Engineer: The target is a histidine kinase-like protein from Saccharothrix, possibly just one domain of it, and the binder is a nanobody.

Target sequence: MYSERHPRDPARGHDTVVLVMEDHDCPPGPEVASWLRNRVDGRSDRDALRVGVVVGELLDNAWRHGGPPYVLELTTDAWTGTVTVRVRDHTPRHAARWRLGAGLLIVDGLVEQWGVVSAAANTTVWAKVRFDD

Starting design: QVQLQESGGGLVQPGGSLRLSCAASGSTSSIILMGWYRQAPGKQRELVAAISRKGNTNYADSVKGRFTISRDNAKNTVYLQMNSLKPEDTAVYYCTARTVSDYDDYWGQGTQVTVSS

How does this design sit on the target?

Analyst: The structures and binding changes here are all computed predictions, not measurements. Numbering runs sequentially along each chain, without an antibody scheme.

The nanobody sits over a target helix carrying L105, I106, D108, G109 and L110. From CDR1, I32 rests against target G109 and L33 against target L105. In CDR2, S52 and N56 hydrogen bond to target D108, while K54 forms a salt bridge with it and bonds to the target backbone at D108, V111 and E112. Binder R53 and N58 bond to the target backbone at G109 and L100, respectively. In CDR3, V100 meets target L110, and Y103 lies against target L49 and V53. Framework D61 pairs with target R99, although the binder's like-charged K64 is also nearby.

Engineer: Does D104E give this binder better affinity than the starting design has?

Analyst: Yes, its predicted affinity is better. The mutation lengthens an acidic CDR3 side chain by one carbon and keeps the charge. Neither residue makes a lasting contact with the target, so the contacts don't explain the gain. This variant becomes the reference, the best design so far and the basis for further mutations.

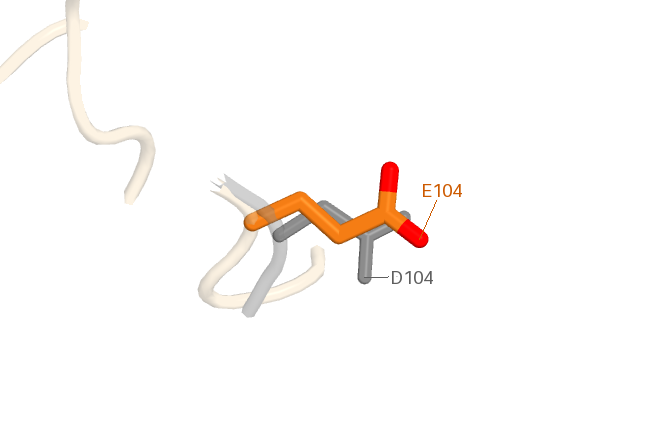
The binder's D104E is shown with the old side chain gray and the new one orange; target residues, blue in close-ups, are too distant to appear. Here and below, any dashes link polar atoms that lie close in one sampled model; the discussion ignores those that don't recur across predictions.

Engineer: Is binding worse or better with S52H?

Analyst: Far worse, by prediction. In the reference, this small CDR2 serine fits against target L105 and D108 and hydrogen bonds to the aspartate. The histidine variant has no reliable placement on the target, so its contacts are unknown. The ring is probably too bulky for a space that suits a hydroxyl. S52 stays.

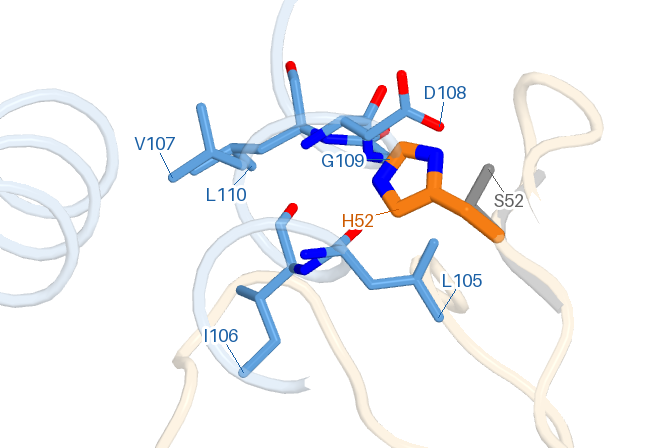
The S52H variant is laid onto the earlier design's pose, beside target L105, I106, V107, D108, G109 and L110.

Engineer: If R98K were the only difference from the reference, would binding remain the same?

Analyst: No, it is expected to increase. The CDR3 arginine only grazes target I106, whereas lysine settles against it. Both are positive, but lysine lacks the broad guanidinium group, which may let its hydrocarbon stem lie more comfortably along the isoleucine. R98K joins D104E in the reference.

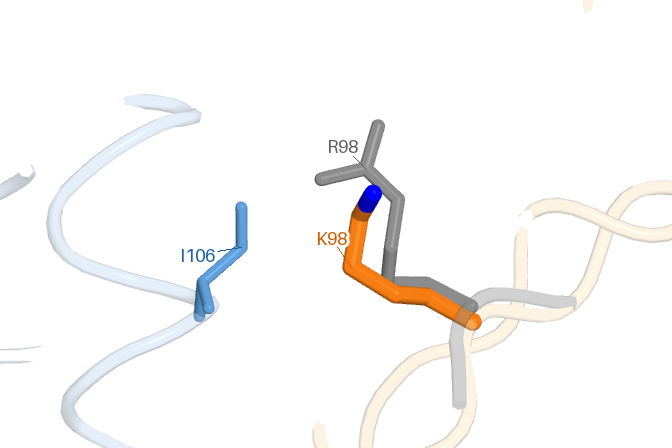
The binder's R98K is shown with target I106.

Engineer: Tell me whether I32L/L33W affects how the nanobody binds.

Analyst: It seems to: predicted binding weakens sharply. In the reference, binder I32 covers target G109 and L110, and binder L33 leans on target L105. With both CDR1 mutations, the binding position becomes uncertain. Leucine branches differently from isoleucine and tryptophan adds considerable bulk, so either could spoil the fit against the helix. Neither is kept.

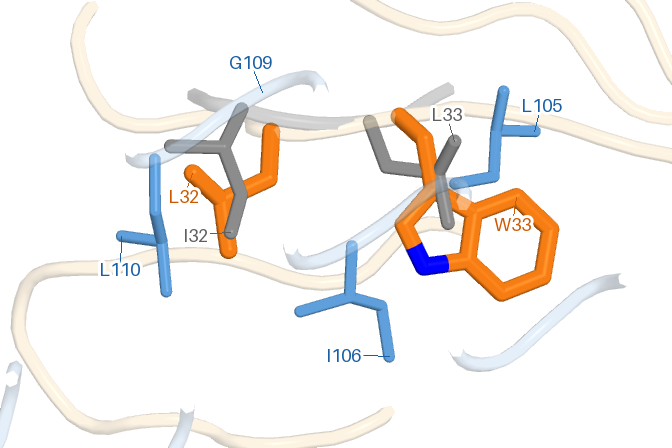
The binder's I32L/L33W is shown with target L105, I106, G109 and L110.

Engineer: How does the S52T/V100F variant compare with the reference in affinity?

Analyst: It is predicted to fall far short. Binder S52 normally bonds to target D108 beside L105, and binder V100 touches target L110, but the variant yields no trustworthy arrangement. An extra methyl could crowd position 52, consistent with the histidine result. The phenylalanine in CDR3 could also be responsible, and the pair doesn't separate them. The reference stands.

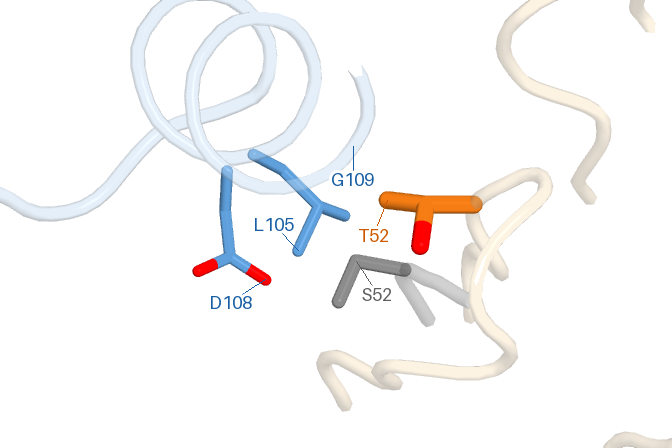
The binder's S52T is shown with target L105, D108 and G109.

Engineer: With I51Q, would you call the result a stronger or weaker binder?

Analyst: Neither; modelled binding is comparable to before. Isoleucine and glutamine both merely brush target L105 from this CDR2 position, which may be why a polar side chain is tolerated. Binder Y103 loses a contact with target I106, at no evident cost. The mutation isn't carried forward.

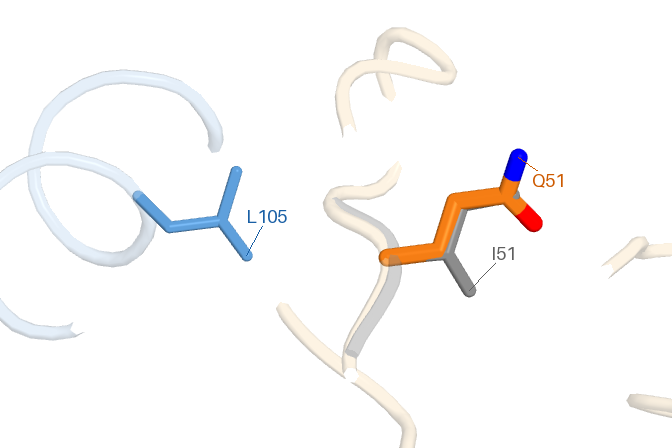
The binder's I51Q is shown with target L105.

Engineer: Does L33V/S101D give better affinity than the reference has?

Analyst: Yes, computed affinity is better. Where binder L33 meets target L105, the shorter valine nestles against both L105 and I106. In CDR3, S101 hardly reaches target L49, while the aspartate forms a salt bridge with target R46. A snugger hydrophobic fit and a new charge pair are both plausible contributors, though neither is isolated. Both enter the reference.

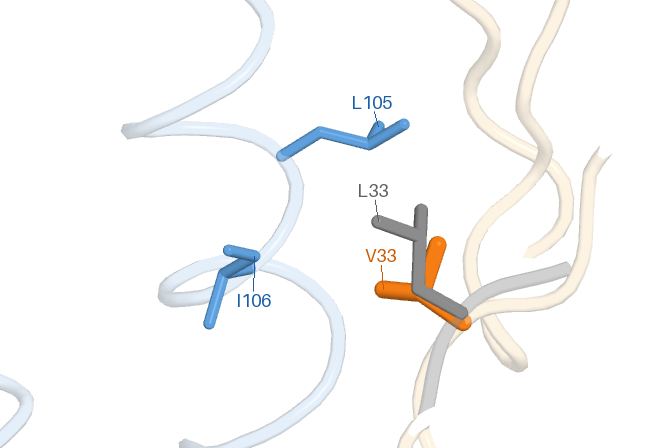
The binder's L33V is shown with target L105 and I106.

Engineer: Is binding worse or better with I32H?

Analyst: Much worse in the prediction. Binder I32 lies over target G109 and L110. Glycine has no side chain, so it leaves a shallow patch of helix that a nonpolar group can approach closely. Histidine gives no dependable binding position, and its flat, polar ring may suit that patch poorly. I32 stays.

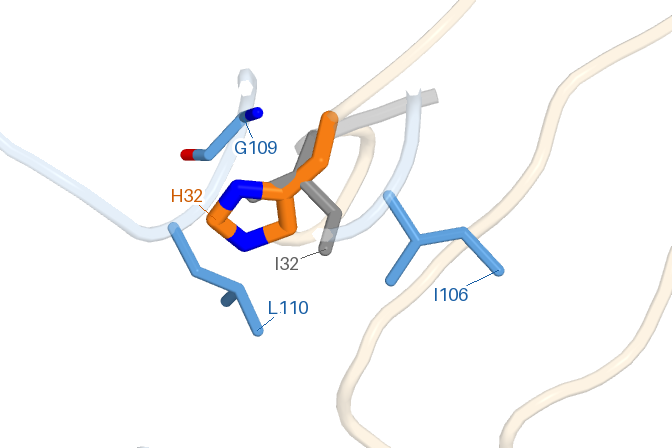
The binder's I32H is shown with target I106, G109 and L110.

Engineer: If V33Y/I51N were the only difference, would binding remain the same?

Analyst: No, it is predicted to decrease greatly. Tyrosine still contacts target L105 and I106, and asparagine skims L105 just as isoleucine does. Elsewhere, binder D61 gains a salt bridge to target R99 that the current reference lacks, and binder N58 loses touch with target A102. Those shifts don't readily explain so large a drop. Since position 51 tolerates glutamine, I suspect the bulky tyrosine, but asparagine isn't ruled out. Both are dropped.

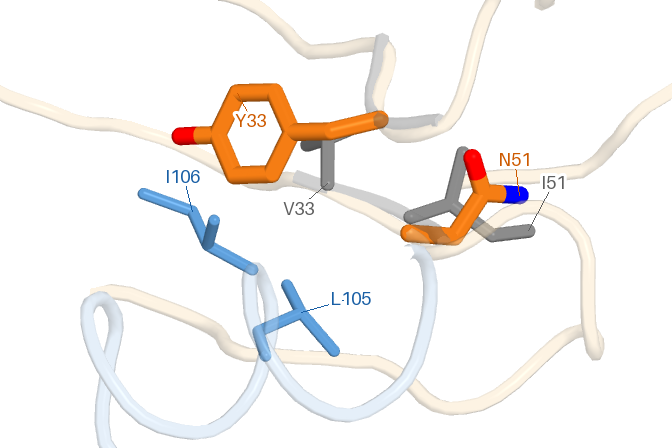
The binder's V33Y/I51N is shown with target L105 and I106.

Engineer: Tell me whether I32E affects binding.

Analyst: It appears to: modelled binding weakens severely. Isoleucine's seat on target G109 and L110 gives way to a complex too uncertain to interpret. Burying a carboxylate there would probably cost it its water without offering a positive partner, and target D108 on the same helix is negative too. The reference is unchanged.

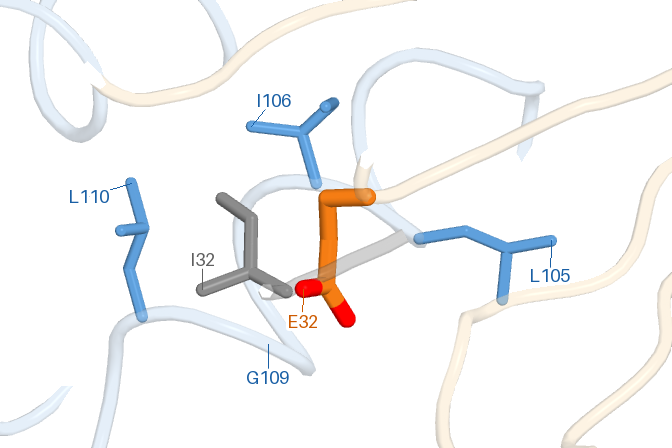
The binder's I32E is shown with target L105, I106, G109 and L110.

Engineer: I would like to know how the I51T variant compares with the reference.

Analyst: It matches the reference closely in predicted affinity. Threonine, like isoleucine, makes only glancing contact with target L105. Binder K54 no longer presses against target E112, nor binder V100 against target R50, with little apparent effect. Together with glutamine, this suggests that side chain 51 contributes little to the interface. I51 is retained.

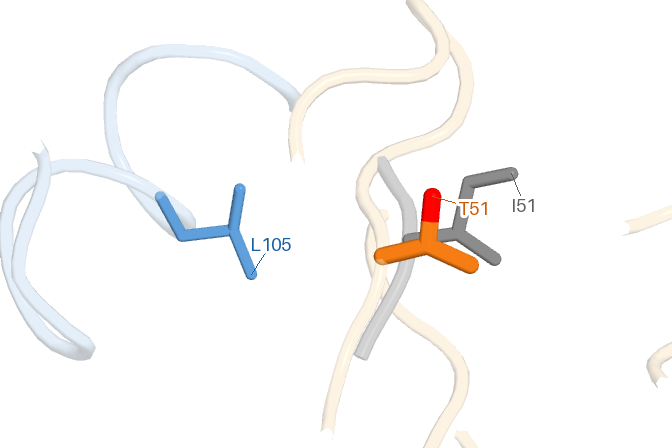
The binder's I51T is shown with target L105.

Engineer: Would I32N/K54S make a stronger or weaker binder?

Analyst: A far weaker one, as computed. Asparagine replaces the nonpolar cover over target G109 and L110. Serine lacks the charge and reach of binder K54, which pairs with target D108 and bonds to the backbone at the helix's end. The variant can't be placed with confidence, and either loss might account for that. Neither mutation is kept.

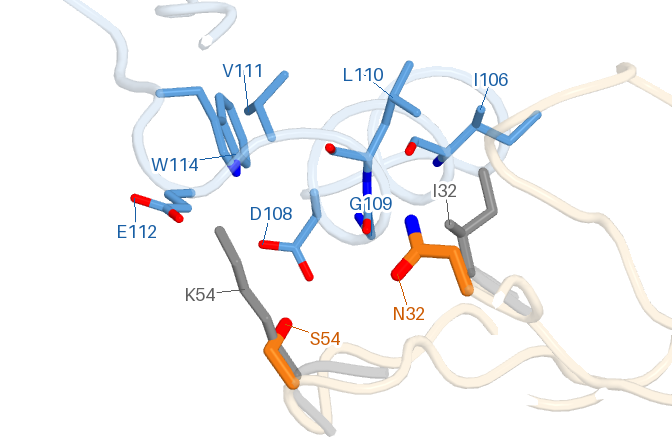
The I32N/K54S variant is laid onto the earlier design's pose, beside target I106, D108, G109, L110, V111, E112 and W114.

Engineer: Does N58I/V100T give better affinity than the reference has?

Analyst: Yes, better affinity is predicted. Binder N58 bonds to the backbone of target L100 and touches G101 and A102. Isoleucine gives up that bond but spreads across target L100, G101, A102 and L105. In CDR3, V100 rests on target R50 and L110, whereas threonine only grazes R46 and L110.

Elsewhere, binder D61 regains its salt bridge with target R99. Binder Y103 picks up target L110 while losing its contact with I106 and a hydrogen bond to E57. The broader nonpolar contact at position 58 is a plausible cause of the gain, but the mutations come together, and both pass into the reference.

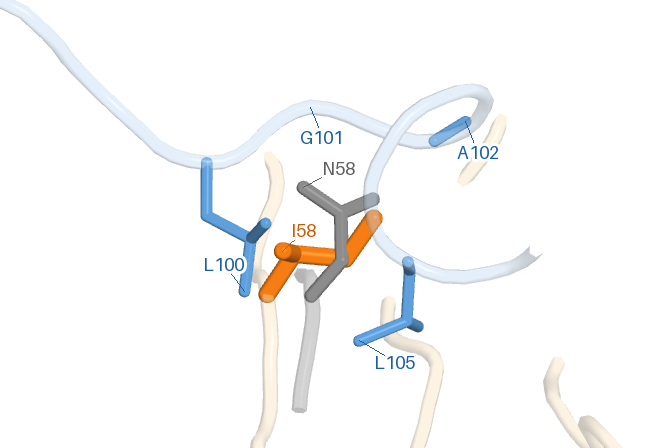
The binder's N58I is shown with target L100, G101, A102 and L105.

Engineer: Is binding worse or better with R53M/N56M?

Analyst: Worse, according to the prediction. Binder R53 touches target G109 and bonds to its backbone, while M53 holds no stable contact. Binder M56 reaches across target L100, L104, L105, D108 and W114, but lacks asparagine's hydrogen bond to D108. Between them, binder K54 gains a backbone bond to target G109, yet loses its D108 salt bridge and its backbone bonds to D108 and E112. The added hydrophobic contact apparently doesn't repay the disrupted polar network. The reference stands.

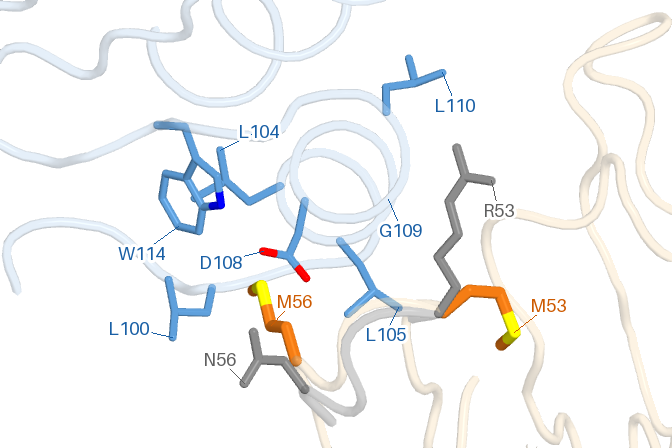
The binder's R53M/N56M is shown with target L100, L104, L105, D108, G109, L110 and W114.

Engineer: With I32T as the only difference, would binding remain the same?

Analyst: No, it is expected to decrease steeply. Threonine touches target G109 and L110 just as isoleucine does, so the contacts alone don't explain it. It branches at the same carbon but is smaller and polar, which suggests that the site needs nonpolar volume too. The mutation is left out.

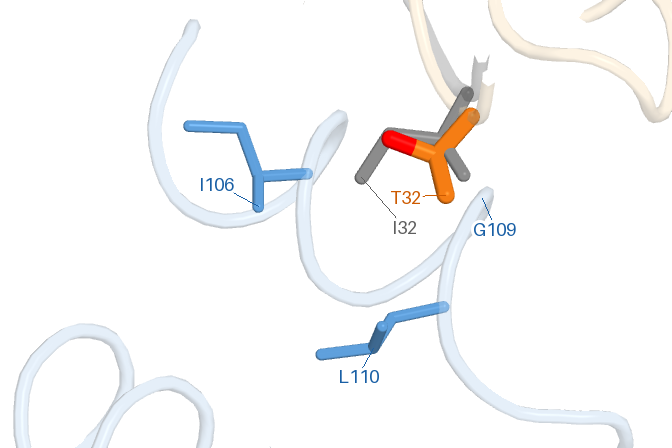
The binder's I32T is shown with target I106, G109 and L110.

Engineer: Tell me whether I32M affects binding.

Analyst: It seems to: predicted binding weakens, though less than with the polar replacements. Methionine keeps the contacts with target G109 and L110 and adds I106. It preserves the hydrophobic character, but its long, flexible chain may fit less well than compact isoleucine. I32 remains.

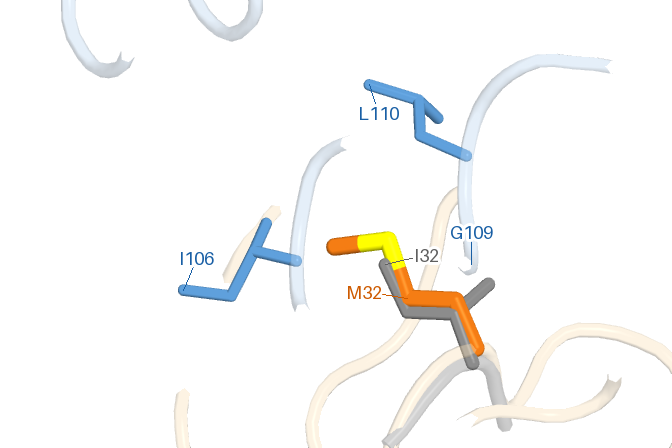
The binder's I32M is shown with target I106, G109 and L110.

Engineer: Which design comes out best overall?

Analyst: The one carrying L33V/N58I/R98K/V100T/S101D/D104E. It is predicted to bind far better than the starting design, and its interface is modelled with confidence.

Final design: QVQLQESGGGLVQPGGSLRLSCAASGSTSSIIVMGWYRQAPGKQRELVAAISRKGNTIYADSVKGRFTISRDNAKNTVYLQMNSLKPEDTAVYYCTAKTTDDYEDYWGQGTQVTVSS

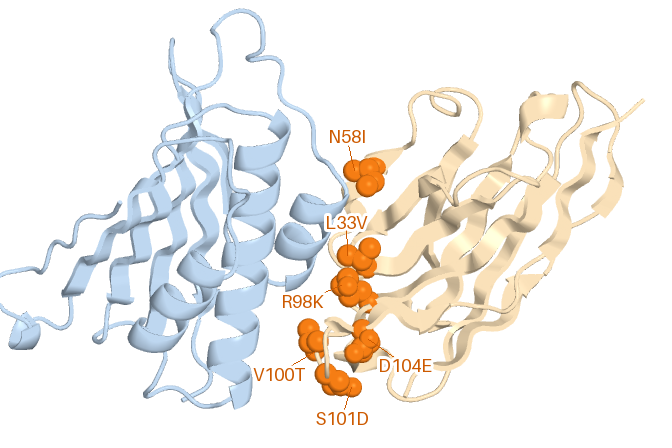
The whole final complex is shown with the target pale blue, the binder pale orange and the side chains that differ from the start as orange spheres.

Engineer: What does this target want from a binder?

Analyst: The predictions favor compact hydrophobic side chains along the target helix. Binder position 32 prefers isoleucine over target G109 and L110 to every replacement tried alone. Valine at 33 against target L105 and I106, and isoleucine at 58 against target L100, G101, A102 and L105, each belong to a favorable pair. Binder K98 is preferred to arginine beside target I106, and binder Y103 covers target L49, V53 and L110.

They also favor keeping the polar CDR2 set around target D108 and the neighboring backbone: small S52, positive K54, and hydrogen-bonding R53 and N56. Binder E104 helps for no visible reason. The case for binder D101 is less clear, since its salt bridge with target R46 isn't among the final design's contacts.

Binder position 51 tolerates glutamine or threonine. The changes to avoid are polar or charged residues at 32, a bulky one at 52, probably large aromatics at 33, and trading the hydrogen bonds around target D108 for more hydrophobic contact.